# Shaping a minibinder against a tRNA methyltransferase

The target is a tRNA (guanosine(18)-2'-O)-methyltransferase from Candidatus Dojkabacteria, and the sequence used here may represent one domain of the protein.

Target sequence: MSQRKVIVILEDIRSALNVGAMFRTADGAGVTELVLAGITPYPPHNRIPKTALGAVEHVSWKHYRDKREALDYVTQDQGLPLIAVETGDNAIYHTEYEYPEEVALIFGNEIGGVSDEALHRAQARVMIPMLGFKESLNVATSFGIIVYEIARQHAAYHSGKA

The binding site is built mostly from loops. These supply R14 and S15, a stretch running from I39 through P41, Y42, P44 and H45 to N46, and neighbours such as R65, N109 and E110. Helices contribute L17, N18 and R47. The binder is a helical protein of 70 residues.

Starting sequence: MTFEEVIEEGKDYARDDFAFYKYTGNKDYPALVNTAVYDTRNMFPLYVTDDNVKELRKAVTAKVDELVAQ

The two are predicted to dock like this:
């Protein structure tokens, strides 16, 4: 009874090292598929294996040069609610949002964040509270925090059903 | 580790990015340089500072110019 589906769009990620790290984390957190959109590097970029450490072979992925096609894939083809990971006045703390068992997320550019079109299409915006001096985290770090919170919620749901 | 060794890492990042740029037909070499410098600074934050990042960028730019000329 596998009800869990977590698809994550990596929108315009600049760094292949960040992409590789997110592949490794996606394997660990049981992410269903990474959608590499826009300028995001994708295999066979040489630096992805340096940080993915073999995870590319175990995580399903797709590449869309046109970012709108990536959004259409998750929202239309897959029929998933889309959650943007981005700061903002309307953002919900990542631990206070209840993630559906079938969900898509989007992480954005290291500098500019998630595109306006993706934010417009997202049903909600979640953020990680920043309690110190820094205003944001590296995108691969944010990815790990969010996908493991989703995994925690999903695991608690299934464990509690016995 | 020295700043000179960090510069060599930045050049290696640029070479790998350049191979991917050729693979995809991307010719935005200023963006390539920016990404290599960004990765180098994030991987070696104790060695790349506001005072020396221009030297790193200059070296990475020269490496990319060399690769393009081939």
């Amino acid at each position: 009874m596998s009800q869990r589906k977590v698809i994550v769009i990596l929108e315009d990620i600049r760094s292949a090292l960040n992409v590789g790290a997110m592949f490794r984390t996606a394997d660990g957190a049981g992410v269903t598929e990474l959608v590499l959109a826009g300028i995001t590097p994708y295999p066979p970029h040489n630096r992805i294996p340096k940080t993915a450490l073999g995870a590319v072979e175990h995580v399903s992925w797709k590449h869309y040069r046109d970012k709108r096609e990536a959004l259409d894939y998750v929202t239309q083809d897959q029929g998933l609610p889309l959650i943007a990971v981005e700061t903002g006045d309307n953002a919900i703390y990542h631990t206070e949002y209840e993630y559906p068992e079938e969900v898509a997320l989007i992480f954005g550019n290291e500098i500019g964040g998630v595109s306006d079109e993706a934010l417009h299409r997202a049903q909600a915006r979640v953020m990680i509270p920043m309690l110190g001096f820094k205003e944001s985290l590296n995108v691969a770090t944010s990815f790990g925090i969010i996908v493991y919170e989703i995994a925690r919620q999903h695991a608690a749901y299934h464990s509690g059903k016995a | 580790m020295t700043f000179e060794e960090v510069i060599e890492e930045g050049k290696d990042y640029a070479r790998d990015d350049f191979a991917f740029y050729k693979y995809t037909g991307n010719k935005d070499y200023p963006a390539l340089v920016n990404t290599a410098v960004y990765d180098t600074r994030n991987m070696f934050p104790l060695y790349v500072t506001d005072d020396n990042v221009k030297e790193l960028r200059k070296a990475v730019t020269a490496k990319v110019d060399e690769l393009v000329a081939q």

At the outset, the binder's first helix lies along target residues P41 to R47 and also reaches L17, while its second helix meets R14, S15, L17 and E110. Each candidate is compared with the parent sequence, meaning the best design so far. All structures and effects described here come from computational prediction, and none has been measured.

## The two contact helices

The first candidate changes M to R at position 43, in the second helix, and predicted binding is essentially unchanged. M43 rests against the target's L17, whereas the arginine finds no lasting partner. This hydrophobic contact therefore seems to contribute little. The parent sequence keeps its methionine.

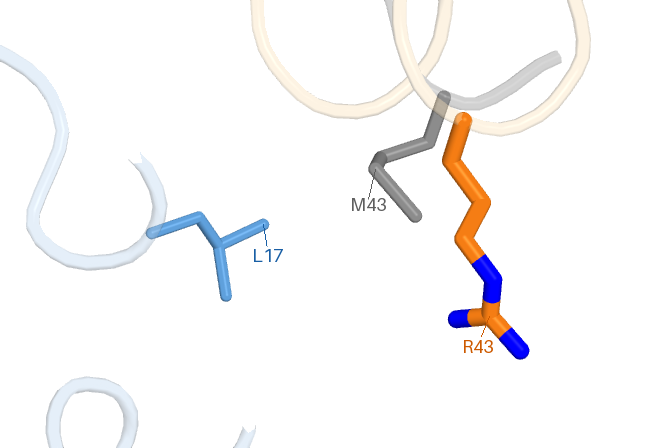
M to R at position 43 beside target L17, with the old side chain in gray, the new one in orange and target residues in blue. Dashes in these pictures mark polar contacts in a single prediction; some don't hold up in repeat predictions, and the text doesn't count them.

With D to S at position 12 and A to Y at position 31, the modelled interface improves. In the first helix, S12 keeps the backbone hydrogen bond that D12 makes to the target's R47 and adds further hydrogen bonding to it. In the second, the alanine has no steady partner, but the much larger tyrosine lies against the target's R14 and I39. The binder's Y38 also comes into contact with R14. Either change could account for the gain, and both enter the parent sequence.

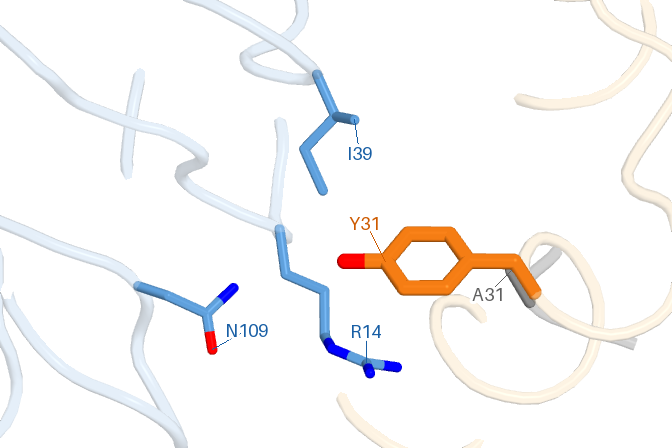
A to Y at position 31, with target R14, I39 and N109.

## The first helix and the P41 to R47 stretch

Changing Y to W at position 13 together with F to L at position 20 makes predicted binding much weaker. In the parent sequence, Y13 sits against the target's L17 and R47, and F20 against P41, Y42 and H45. The candidate has no reliable bound arrangement. Tryptophan may be too bulky, or leucine a poor substitute for a flat ring, but the pair cannot separate these explanations. Neither is kept.

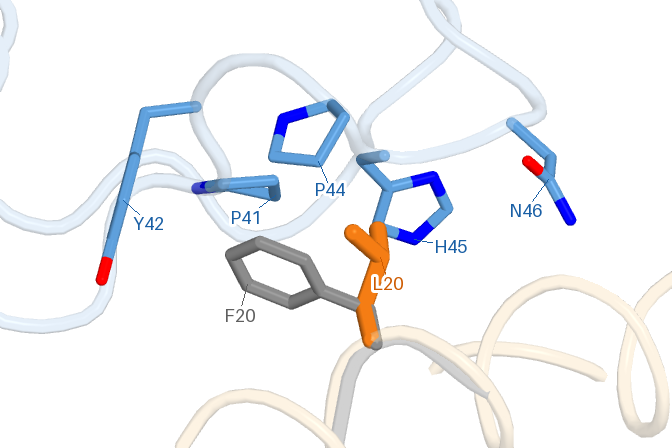
F to L at position 20, overlaid on the parent's pose, with target P41, Y42, P44, H45 and N46.

F to S at position 20, made alone, is expected to reduce affinity sharply. The target's P41, Y42 and H45 all offer rings, a natural setting for phenylalanine. A small polar serine cannot cover that surface, which probably explains why the binder can no longer be placed with confidence. F20 stays.

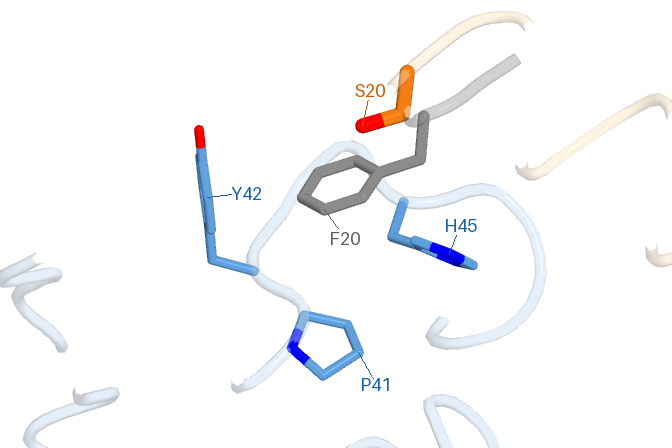
F to S at position 20, with target P41, Y42 and H45.

The next candidate, A to S at position 19, is predicted to bind worse. A19 only grazes the target's N46, and serine makes no stable contact. Around the target's R47, however, the binder's S12 loses a hydrogen bond and D16 its salt bridge, while D17 and D39 form salt bridges instead. Binder Y23 also gains contact with target Y42. Serine favors helices less than alanine does and may shift this segment slightly. The change is dropped.

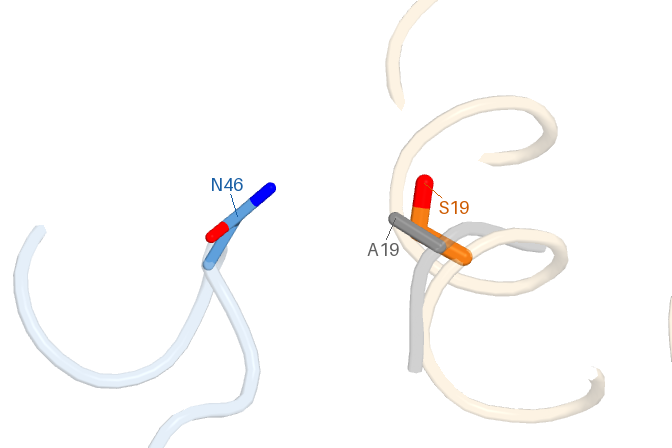
A to S at position 19, near target N46.

When D becomes Y at position 17, the modelled interface deteriorates severely. The binder's D17 hydrogen bonds to the target's H45, and with tyrosine no dependable complex emerges. A large ring probably fits badly where a short carboxylate serves, and it also removes negative charge from the neighbourhood of the target's R47. The aspartate remains.

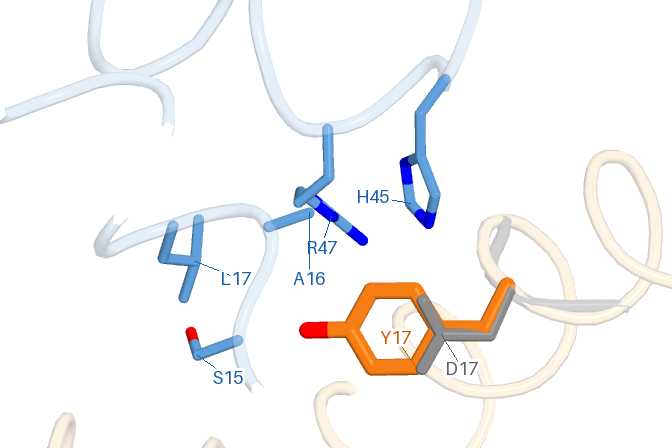
D to Y at position 17, overlaid on the parent's pose, with target S15, A16, L17, H45 and R47.

## Aromatic and polar contacts across the binding face

A candidate with Y to H at both positions 23 and 31 is predicted to bind far worse. Y23, in the first helix, leans on the target's P44, and Y31 covers R14 and I39. Histidine is smaller and more polar, so it may replace either contact poorly. The binding position becomes uncertain and the two effects cannot be told apart. Both tyrosines are retained.

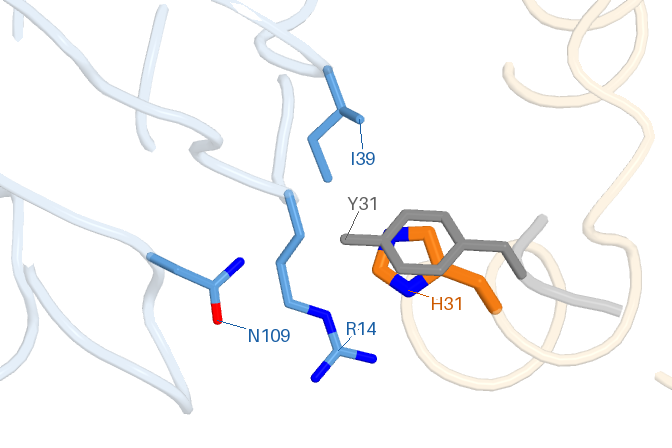
Y to H at position 31, with target R14, I39 and N109.

Predicted binding is stronger after Y to F at position 13 and T to A at position 24, both in the first helix. F13 meets the target's L17 and R47 just as tyrosine does, suggesting that the ring suffices without its hydroxyl. T24 presses against the target's Y42, while the smaller A24 only brushes Y42 and R65. Elsewhere, binder E9 gains a salt bridge to R47, and binder M43 loses its packing on L17. The benefit cannot be assigned to one change, and the pair is carried forward.

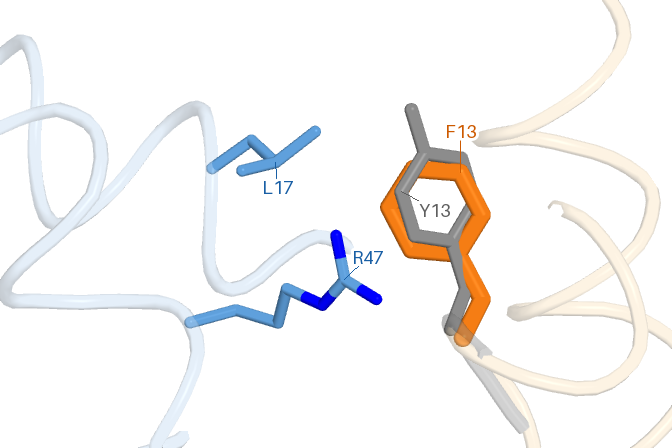
Y to F at position 13, with target L17 and R47.

Combining S to P at position 12 with Y to K at position 38 causes a large deterioration in the modelled interface. S12 hydrogen bonds to the target's R47, and Y38, in the second helix, spreads across R14, S15 and E110. Proline lacks a hydroxyl and tends to break helices, while lysine replaces a broad ring with a flexible, charged chain. Either could explain the absence of a credible complex, and both are discarded.

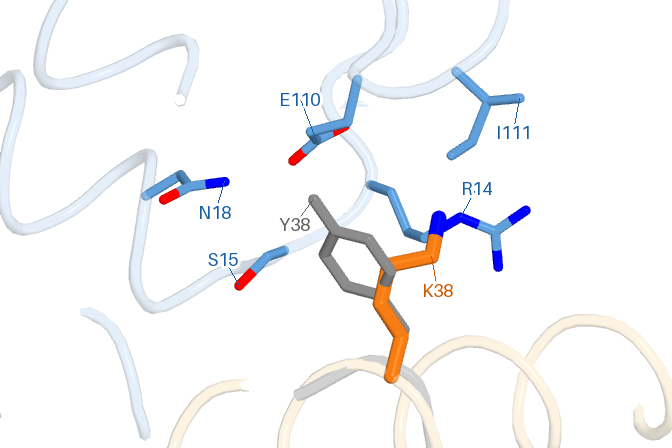
Y to K at position 38, overlaid on the parent's pose, with target R14, S15, N18, E110 and I111.

S to V at position 12 with Y to R at position 38 is likewise expected to reduce affinity greatly. Again no placement is trustworthy. Valine's side chain cannot hydrogen bond to the target's R47, and although arginine could in principle pair with E110, it would also sit near the positive R14. Since both positions change here too, the cause remains open. S12 and Y38 stay.

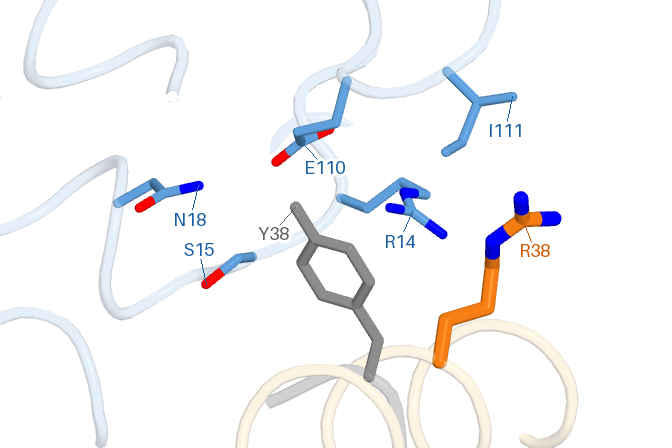
Y to R at position 38, with target R14, S15, N18, E110 and I111.

For D to R at position 16 and Y to Q at position 23, predicted binding is far weaker. The parent's D16 nestles against the target's N46 and R47 and forms a salt bridge with the latter, so arginine would turn an attraction into a repulsion. Glutamine meanwhile removes the ring that lies on the target's Y42 and P44. Both are plausible reasons for the unresolved binding mode, and neither change is adopted.

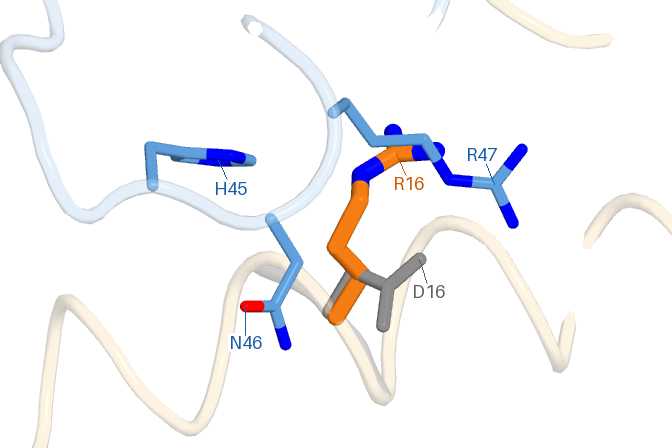
D to R at position 16, overlaid on the parent's pose, with target H45, N46 and R47.

The modelled interface deteriorates drastically with F to V at position 20. Valine is hydrophobic but short and branched, unlikely to span the target's P41, Y42 and H45, and it yields no convincing complex. Taken with the serine result, this suggests that the position needs size and shape as well as nonpolar character. F20 is kept.

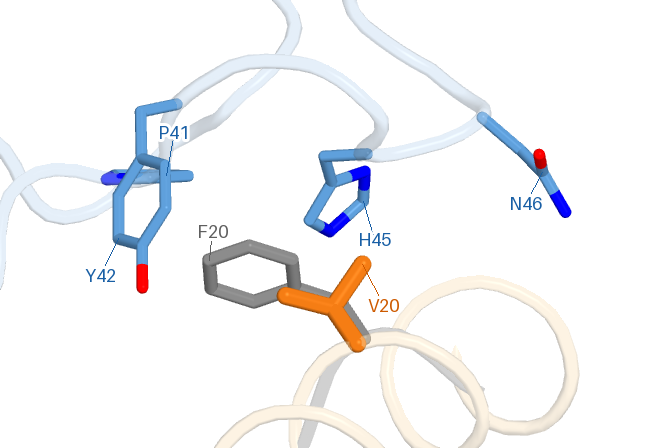
F to V at position 20, overlaid on the parent's pose, with target P41, Y42, H45 and N46.

## The rim of the interface and beyond

M to E at position 43 is expected to enhance affinity. In the current parent, methionine scarcely reaches the target's L17, whereas glutamate packs against it, and binder Y31 gains a hydrogen bond to target N109. Arginine made no difference here in an earlier parent, so negative charge may help near this arginine-bearing site, although E43 shows no salt bridge. The change joins the parent sequence.

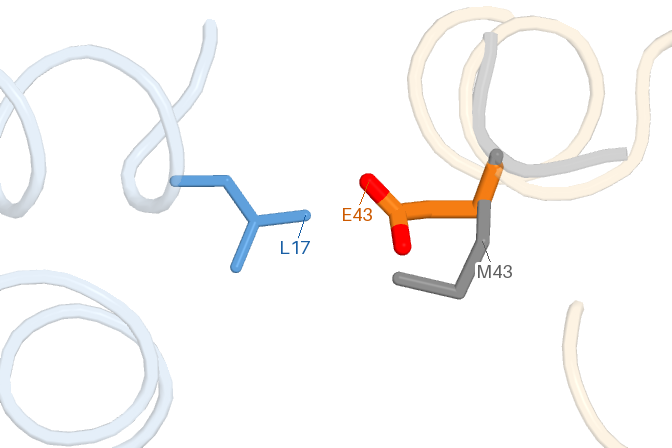
M to E at position 43, beside target L17.

A candidate carrying F to M at position 20 and E to Q at position 43 is predicted to bind much worse. Methionine offers no ring to the target's P41, Y42 and H45, and glutamine removes the charge beside L17. No secure pose remains. Earlier results make the loss of F20 the likelier cause, though position 43 may contribute. The parent sequence stands.

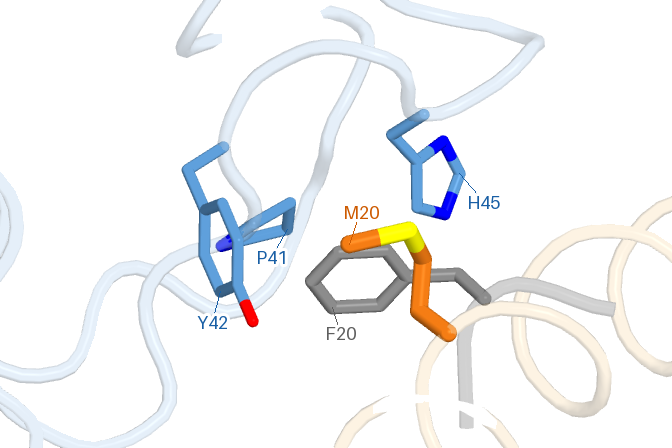
F to M at position 20, with target P41, Y42 and H45.

Changing K to E at position 54, in the third helix, makes predicted binding markedly weaker. K54 has no persistent contact with the target, yet the candidate cannot be positioned reliably. The contacts do not explain this result, and an effect on the binder's own fold is only a possibility. The lysine is retained.

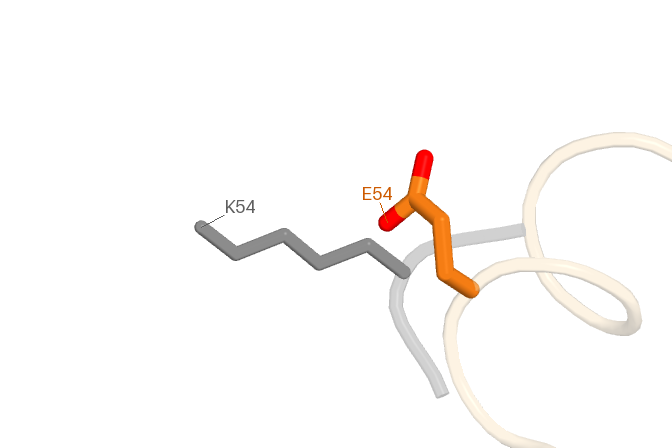
K to E at position 54, overlaid on the parent's pose, with no target residue near enough to be drawn.

With N to E at position 26, in the loop after the first helix, the modelled interface improves. Asparagine has no steady partner, but the longer, negative glutamate lies against the target's R65 and forms a salt bridge with it. Binder A24 also settles onto target Y42. The new charge pair probably secures this edge of the interface, and the change is kept.

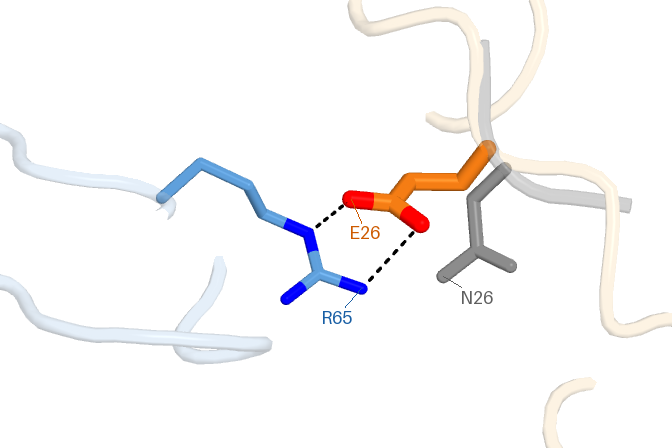
N to E at position 26, with target R65.

## What the target wants from a binder

The best design carries S12, F13, A24, E26, Y31 and E43 as its changes from the start. It is predicted to bind far better than the starting sequence, with a confidently modelled interface.

Final sequence: MTFEEVIEEGKSFARDDFAFYKYAGEKDYPYLVNTAVYDTRNEFPLYVTDDNVKELRKAVTAKVDELVAQ

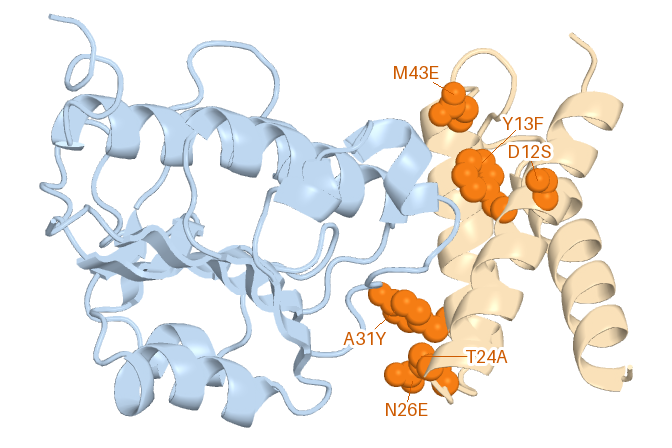
The final complex, with the target in pale blue, the binder in pale orange and side chains that differ from the start as orange spheres.

The predictions favor a face of aromatic rings. The clearest case is binder F20, against the target's P41, Y42 and H45. Around it, F13 covers target L17 and R47, Y23 covers Y42 and P44, Y31 covers R14 and I39, and Y38 covers R14, S15 and E110. The evidence for these other rings comes only from paired changes.

They also favor short polar or acidic side chains at specific partners: binder S12 and D16 at target R47, D17 at H45, and E26 at R65. Binder T35 and D39, which were never varied, hydrogen bond to target R14 and S15. A small alanine is compatible with position 24, and glutamate is preferred at 43, although it has no steady contact in the final model.

The predictions argue against a small side chain at binder position 20, a bulky ring at 17 and serine at 19. Less certainly, they disfavor positive charge at 16 or 38 and the loss of serine at 12. Added negative charge is not favored everywhere, as position 54 shows, and it is easiest to justify where a target arginine lies within reach.